Designing a minibinder against a Planctomycetales aspartic protease

The starting design is a 67-residue minibinder with three helices and a short terminal strand, which pairs with a strand of its target, a clan AA aspartic protease from Planctomycetales.

Target sequence: MIGYVDEKLRALVPIRIASPGSYSFQPCWAWVDTAFNGTVVLPRSIAESLQLPMESSADAVLADGTIVAMETFRCQIEWLGGTYETQIVTNEGEYPLLGTMLLSGKCLTIDCVSRNVSIR

Starting binder: MSPVERAVLYYARETARALNNGEKEEARRAYRRYRRIYNEHGDPRLFLIFVAEWRKYLAPGKKVFLI

The binder's last residues, Lys63 to Ile67, form backbone hydrogen bonds with target Asn37, Asp59, Val61 and Ala63. Its second helix lies along the target's Val61 to Ile67 stretch, and its third helix covers the target's Thr34 to Asn37 loop and Thr100. All structures and effects here come from computation, not experiment. Each step mutates the template, meaning the best binder so far.

Step 1. The mutations are Leu48Phe and Lys63Pro. Binder Leu48 rests on target Thr100, and Lys63 pairs its backbone with target Asp59. Introduce both and what you get is a steep decline in predicted binding. No reliable pose emerges. Proline lacks an amide hydrogen and may distort the strand, although the bulkier Phe48 could also contribute.

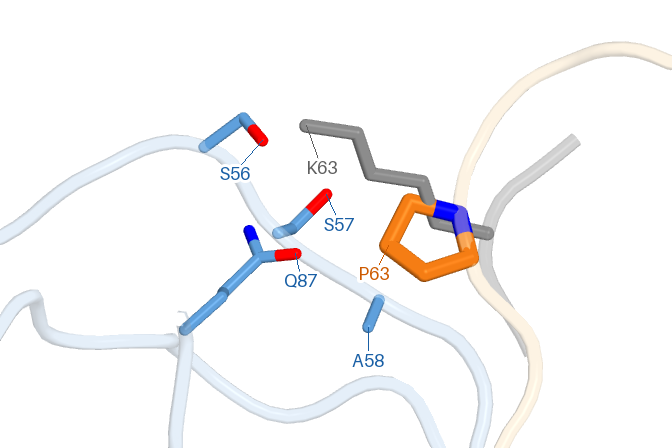
Lys63Pro near target Ser56, Ser57, Ala58 and Gln87, with the old side chain gray, the new one orange and target residues blue. The close-ups each come from a single predicted structure, whose polar contacts are dashed; some don't hold up in repeat predictions, and the text doesn't count them.

Step 2. Phe47His alters a third-helix ring that covers target Thr34 to Asn37 and Thr100, while Val64Ile enlarges a strand residue touching target Asp59. The modelled effect on the binder's hold: much looser. Its placement becomes uncertain, perhaps because the smaller, more polar histidine cannot replace phenylalanine's broad packing.

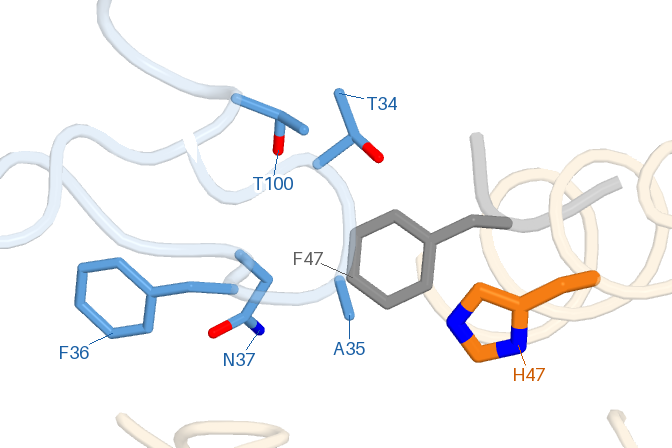
Phe47His with target Thr34 to Asn37 and Thr100.

Step 3. Binder Arg28, in the second helix, lies against target Gly65, and Val64 against target Asp59. When Arg28His and Val64Met enter the template, predicted binding is greatly weakened. There is no dependable complex to inspect, but histidine has less reach than arginine, and methionine favors strands less than valine does.

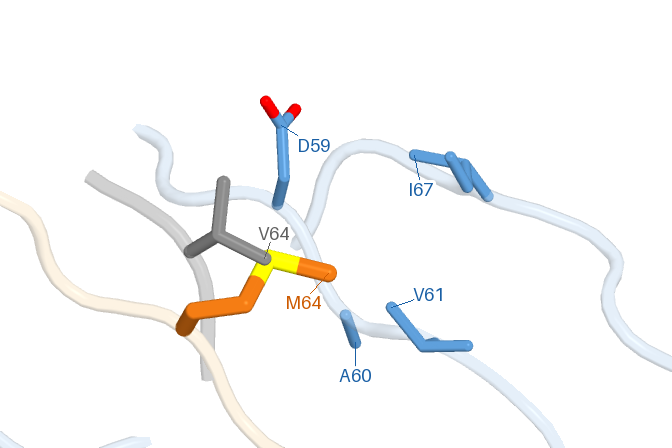
Val64Met with target Asp59, Ala60, Val61 and Ile67.

Step 4. Lys62Arg changes a loop residue with no lasting contact, and Ile67Phe changes the binder's last residue, which sits on target Phe36 and Ala60. It seems from the model that this variant binds far more strongly than the template. Arg62 forms a salt bridge with target Asp59, while Phe67 keeps the old contacts and adds target Val41 and Leu62. Binder Phe65 also reaches target Phe36, and Val64 gains a hydrogen bond to target Asn37 as Arg55 loses one. Charge pairing and fuller hydrophobic packing may both help. The two mutations are carried forward.

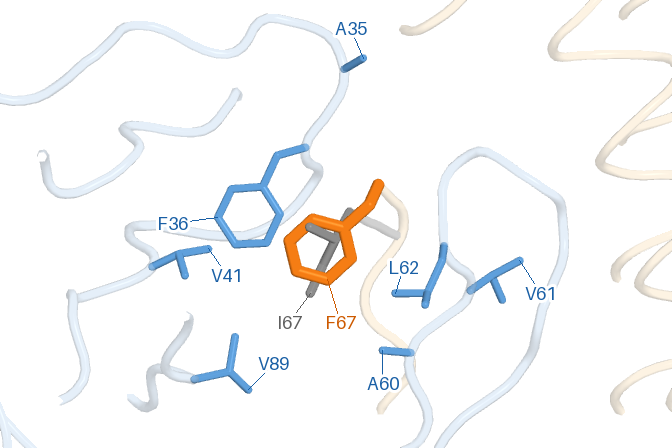
Ile67Phe among target Phe36, Val41, Ala60 and Leu62.

Step 5. Ala27Phe and Trp54His change helical residues that only graze target Ile67 and Asn37, respectively. Checked computationally, the pair looks like a major downgrade. Phe27 reaches target Val61 and Ile67, and His54 has no steady partner. Binder Lys24, Val64 and Phe67 lose their packing on target Ile67, Asp59 and Leu62, which suggests that the added ring may shift the binder.

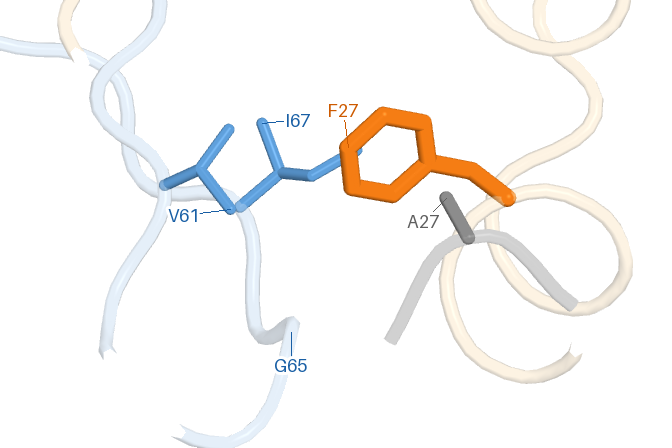
Ala27Phe beside target Val61, Gly65 and Ile67.

Step 6. Binder Arg32 leans on target Asp64, and Phe67 occupies the hydrophobic pocket around target Phe36. Introduce Arg32Tyr and Phe67Met and you get a large drop in computed binding. Tyr32 still touches target Asp64. Met67 keeps the pocket contacts and adds target Val89, but loses a backbone bond to target Ala63. Possible costs are a flexible chain replacing a rigid ring and the lost positive charge beside an aspartate.

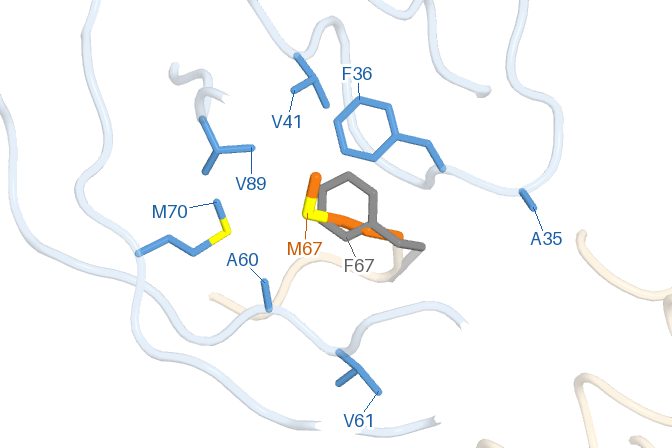
Phe67Met among target Phe36, Val41, Ala60 and Val89.

Step 7. The changes are Lys24Leu, at a second-helix contact with target Ile67, and Val51Asn, where the third helix brushes target Asn37. The predicted effect on the hold: far looser. Both contacts persist, while binder Lys63 loses its backbone bond to target Asp59. These small differences do not readily explain the size of the loss.

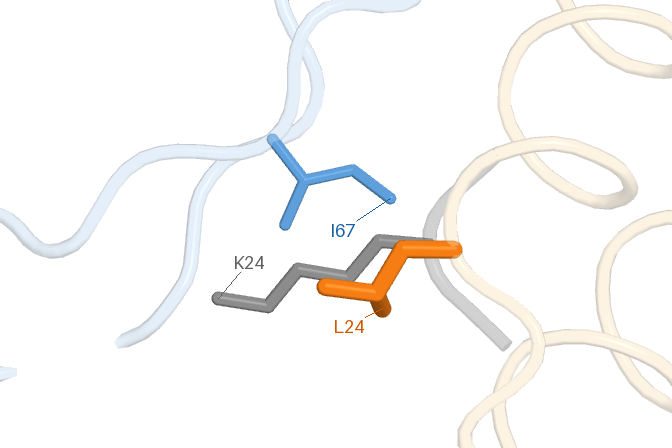
Lys24Leu next to target Ile67.

Step 8. Binder Lys24 and Arg35 meet target Ile67 and Ala63, respectively. When Lys24Ala and Arg35Tyr are introduced, modelled binding is sharply weakened. Ala24 hardly reaches its partner, while Tyr35 stays on target Ala63. Reduced packing may matter, as may removing positive charge from a helix that passes target Asp64.

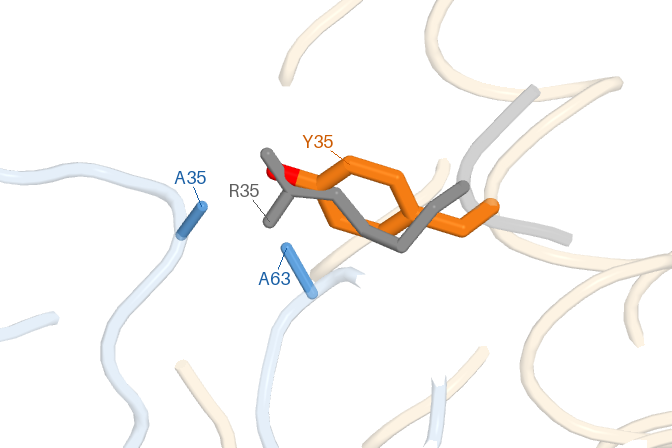
Arg35Tyr with target Ala35 and Ala63.

Step 9. Lys24Glu reverses a charge beside target Ile67. Leu66Val shortens a strand residue that contacts target Asn37 and Val61 and bonds to that asparagine through its backbone. The variant seems, by prediction, to bind much less strongly than the template. It finds no convincing pose; valine may be too short here, but the charge reversal cannot be excluded.

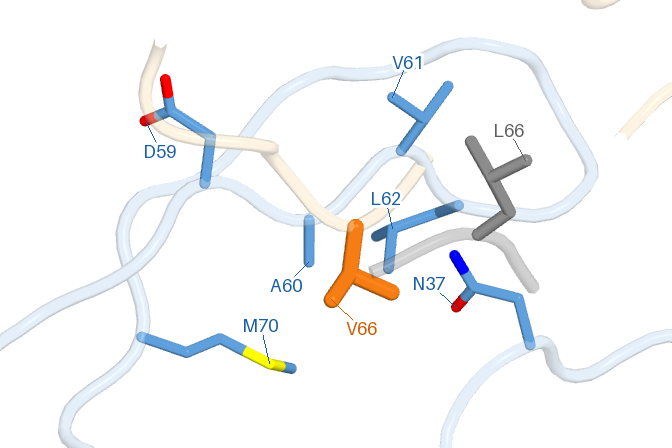
Leu66Val, overlaid on the template's pose, with target Asn37, Asp59 and Val61.

Step 10. Val64Lys changes the strand residue touching target Asp59 and bonding to target Asn37, and Phe67Met removes the ring from the pocket. Checked in the model, this looks like a severe downgrade. The binder cannot be placed with confidence, so a lysine near an aspartate offers no assurance of a useful salt bridge.

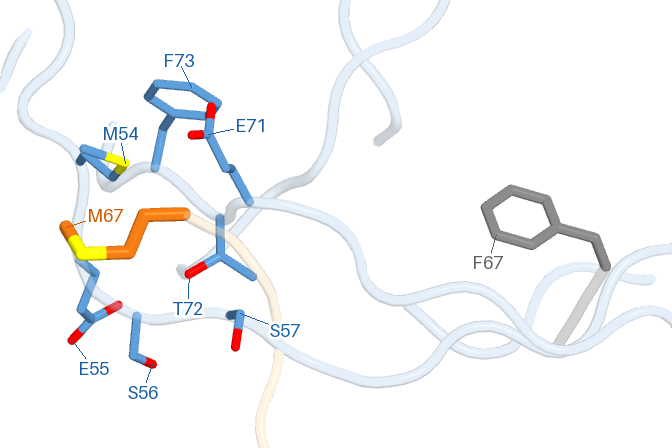
Phe67Met, overlaid on the template's pose, with target Met54 to Ser57 and Glu71 to Phe73.

Step 11. Binder Tyr31 covers target Val61 and Gly65, while Phe67 touches target Phe36, Val41, Ala60 and Leu62. Introduce Tyr31Asp and Phe67Trp and expected binding falls steeply. No trustworthy pose remains. Aspartate probably suits the nonpolar patch poorly, and tryptophan may be too large for the pocket.

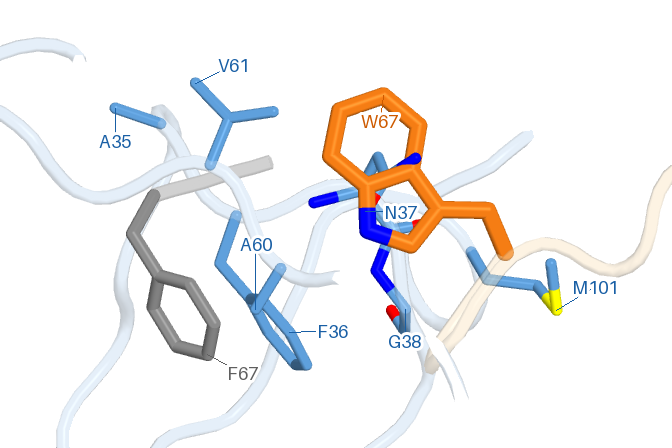
Phe67Trp, overlaid on the template's pose, with target Phe36, Asn37, Ala60 and Val61.

Step 12. Arg28Asn shortens the residue lying on target Gly65, and Phe67Trp again enlarges the ring beside target Phe36. The computed effect on the hold: much looser. The pose is again unresolved. That adds to the suspicion against tryptophan, though neither step tests it alone.

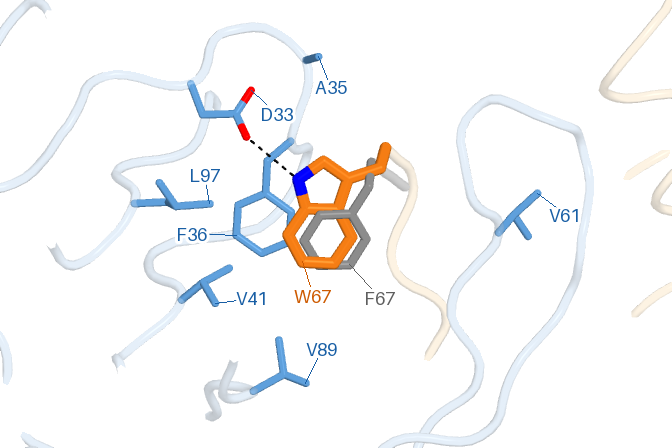
Phe67Trp with target Phe36, Val41, Val89 and Leu97.

Step 13. Binder Phe65 lies across target Phe36, Gly38, Ala58, Ala60 and Val89, and Leu66 spans target Asn37 and Val61. When Phe65Tyr and Leu66Ile enter the template, predicted binding is greatly weakened. Tyr65 gains a hydrogen bond to target Gln87 but leaves Ala60. Ile66 loses target Val61 and the backbone pairing with target Asn37, and binder Phe67 leaves target Leu62. The new polar bond apparently cannot repay a less snug strand.

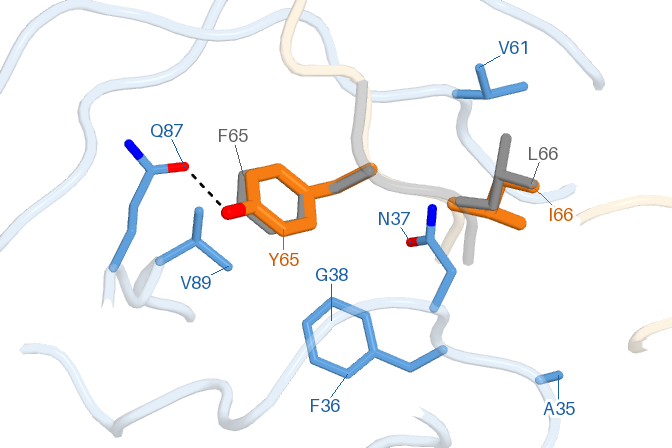
Phe65Tyr and Leu66Ile with target Phe36, Asn37, Val61 and Gln87.

Step 14. Trp54Phe and Arg55Asp alter third-helix residues that skim target Asn37, with Arg55 also brushing target Met101. It seems from the prediction that this variant binds more strongly than the template. Neither new residue makes a steady contact, so the contacts do not explain the gain. Both mutations are carried forward.

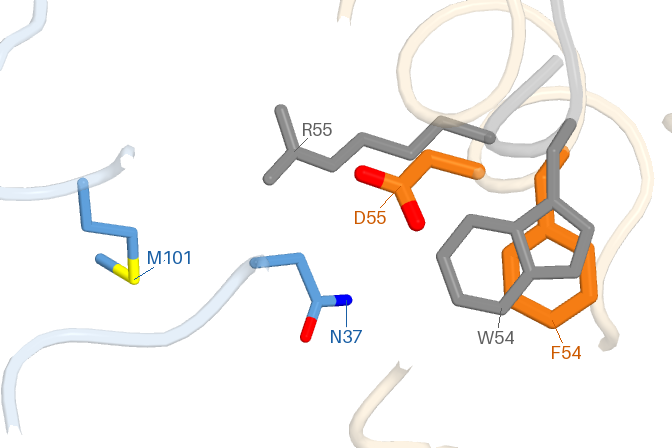
Trp54Phe and Arg55Asp with target Asn37 and Met101.

Step 15. Arg35Trp and Leu48Tyr put aromatic rings where the binder touches target Ala63 and Thr100. Checked computationally, they look like a large downgrade. Tyr48 keeps its partner, but Trp35 moves from target Ala63 to Ala35, and binder Tyr31 loses target Gly65. The extra bulk may unseat the second helix.

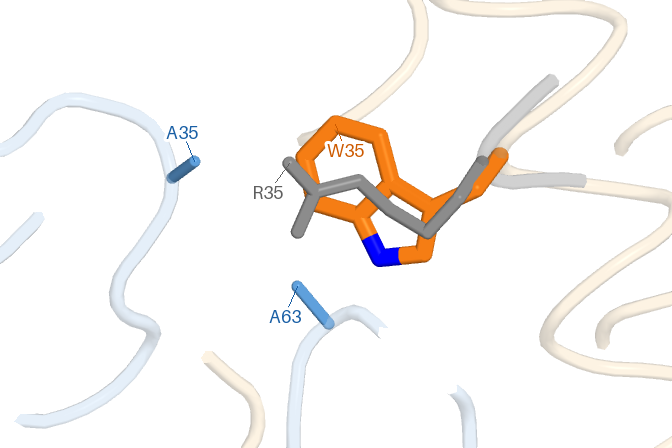
Arg35Trp with target Ala35 and Ala63.

Step 16. Binder Lys24 rests on target Ile67, and Leu66 on target Asn37 and Val61. Introduce Lys24Leu and Leu66Ser and you get a large decline in modelled binding. No pose is well defined. Small, polar serine probably cannot supply leucine's packing, although Lys24Leu also features in an earlier loss.

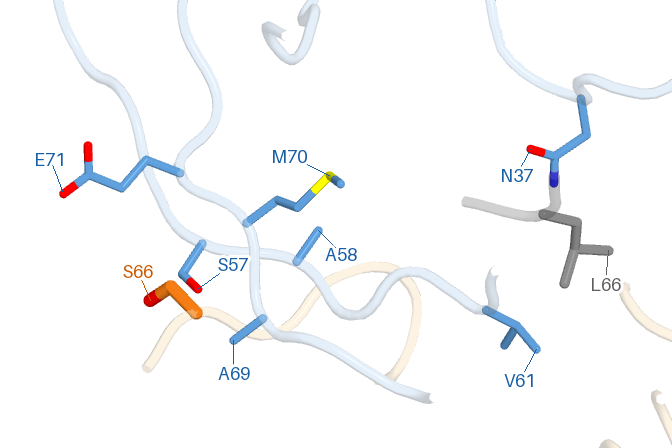
Leu66Ser, overlaid on the template's pose, with target Asn37, Val61 and Met70.

Step 17. Tyr38Arg changes a second-helix residue at the fringe of target Thr34 and Ala35, and Phe47Glu replaces the ring covering that loop. The expected effect on the hold: far looser. Arg38 remains marginal. Glu47 hydrogen-bonds to target Thr34 but gives up Phe36, Asn37 and Thr100. As in step 2, a broad nonpolar face appears preferable here.

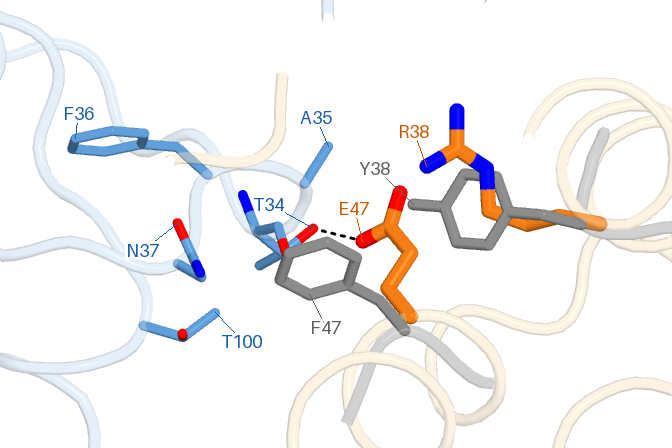
Phe47Glu and Tyr38Arg with target Thr34 to Asn37 and Thr100.

Step 18. Lys24Met alters the contact with target Ile67, and Leu66Trp the contact with target Asn37 and Val61. When both are introduced, computed binding is much weakened. The new side chains keep those partners, but Trp66 loses the backbone pairing with target Asn37. Binder Arg28 trades target Gly65 for a hydrogen bond to target Ile67, while Arg32 and Arg35 leave target Asp64 and Ala63. The large ring may push the second helix aside.

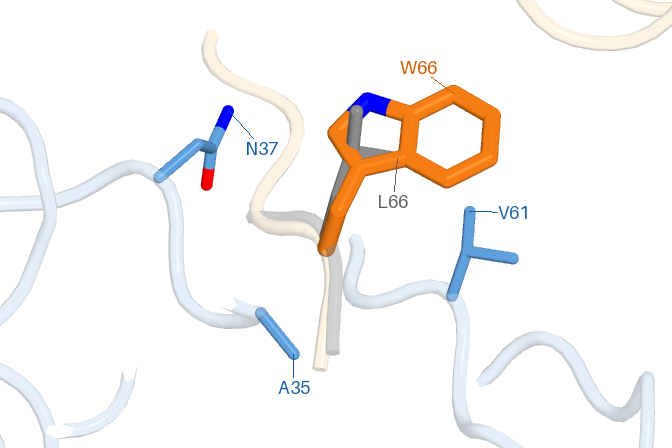
Leu66Trp with target Ala35, Asn37 and Val61.

The best design is that of step 14, carrying Trp54Phe, Arg55Asp, Lys62Arg and Ile67Phe. It is predicted to bind far better than the start, with a confidently modelled interface.

Final binder: MSPVERAVLYYARETARALNNGEKEEARRAYRRYRRIYNEHGDPRLFLIFVAEFDKYLAPGRKVFLF

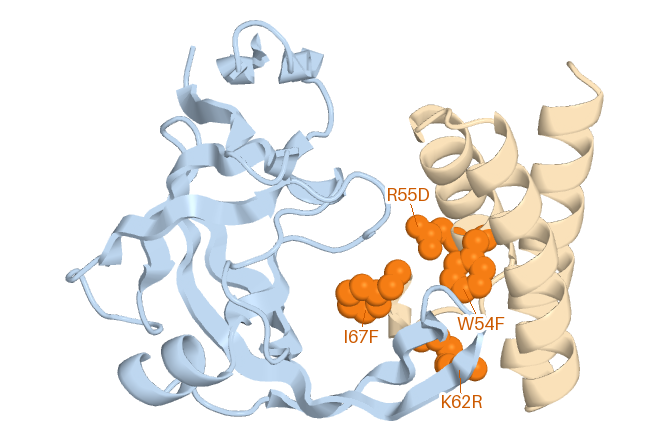
The final complex, with the target pale blue, the binder pale orange and side chains that differ from the start as orange spheres.

Because the mutations come in pairs, preferences at single positions are inferences. The predictions favor a binder strand paired with target Asn37, Asp59 and Val61 and carrying closely fitted nonpolar side chains: valine at 64, phenylalanine at 65, leucine at 66, and phenylalanine at 67 for the pocket of target Phe36, Val41, Ala60 and Leu62. Just before the strand, they favor an arginine at 62 that reaches target Asp59.

On the binder's helices, they favor Phe47 over the target's Thr34 to Asn37 loop, Leu48 on target Thr100, Tyr31 on target Val61, and long, positively charged side chains at 24, 28, 32 and 35. Phe54 and Asp55 are favored together without any steady contact. The predictions argue against proline in the strand, polar replacements at 47, a change of size or branching at 66, methionine or tryptophan at 67, and added rings at 27, 35 or 48. On this target, they favor keeping the existing packing over trading it for a new hydrogen bond.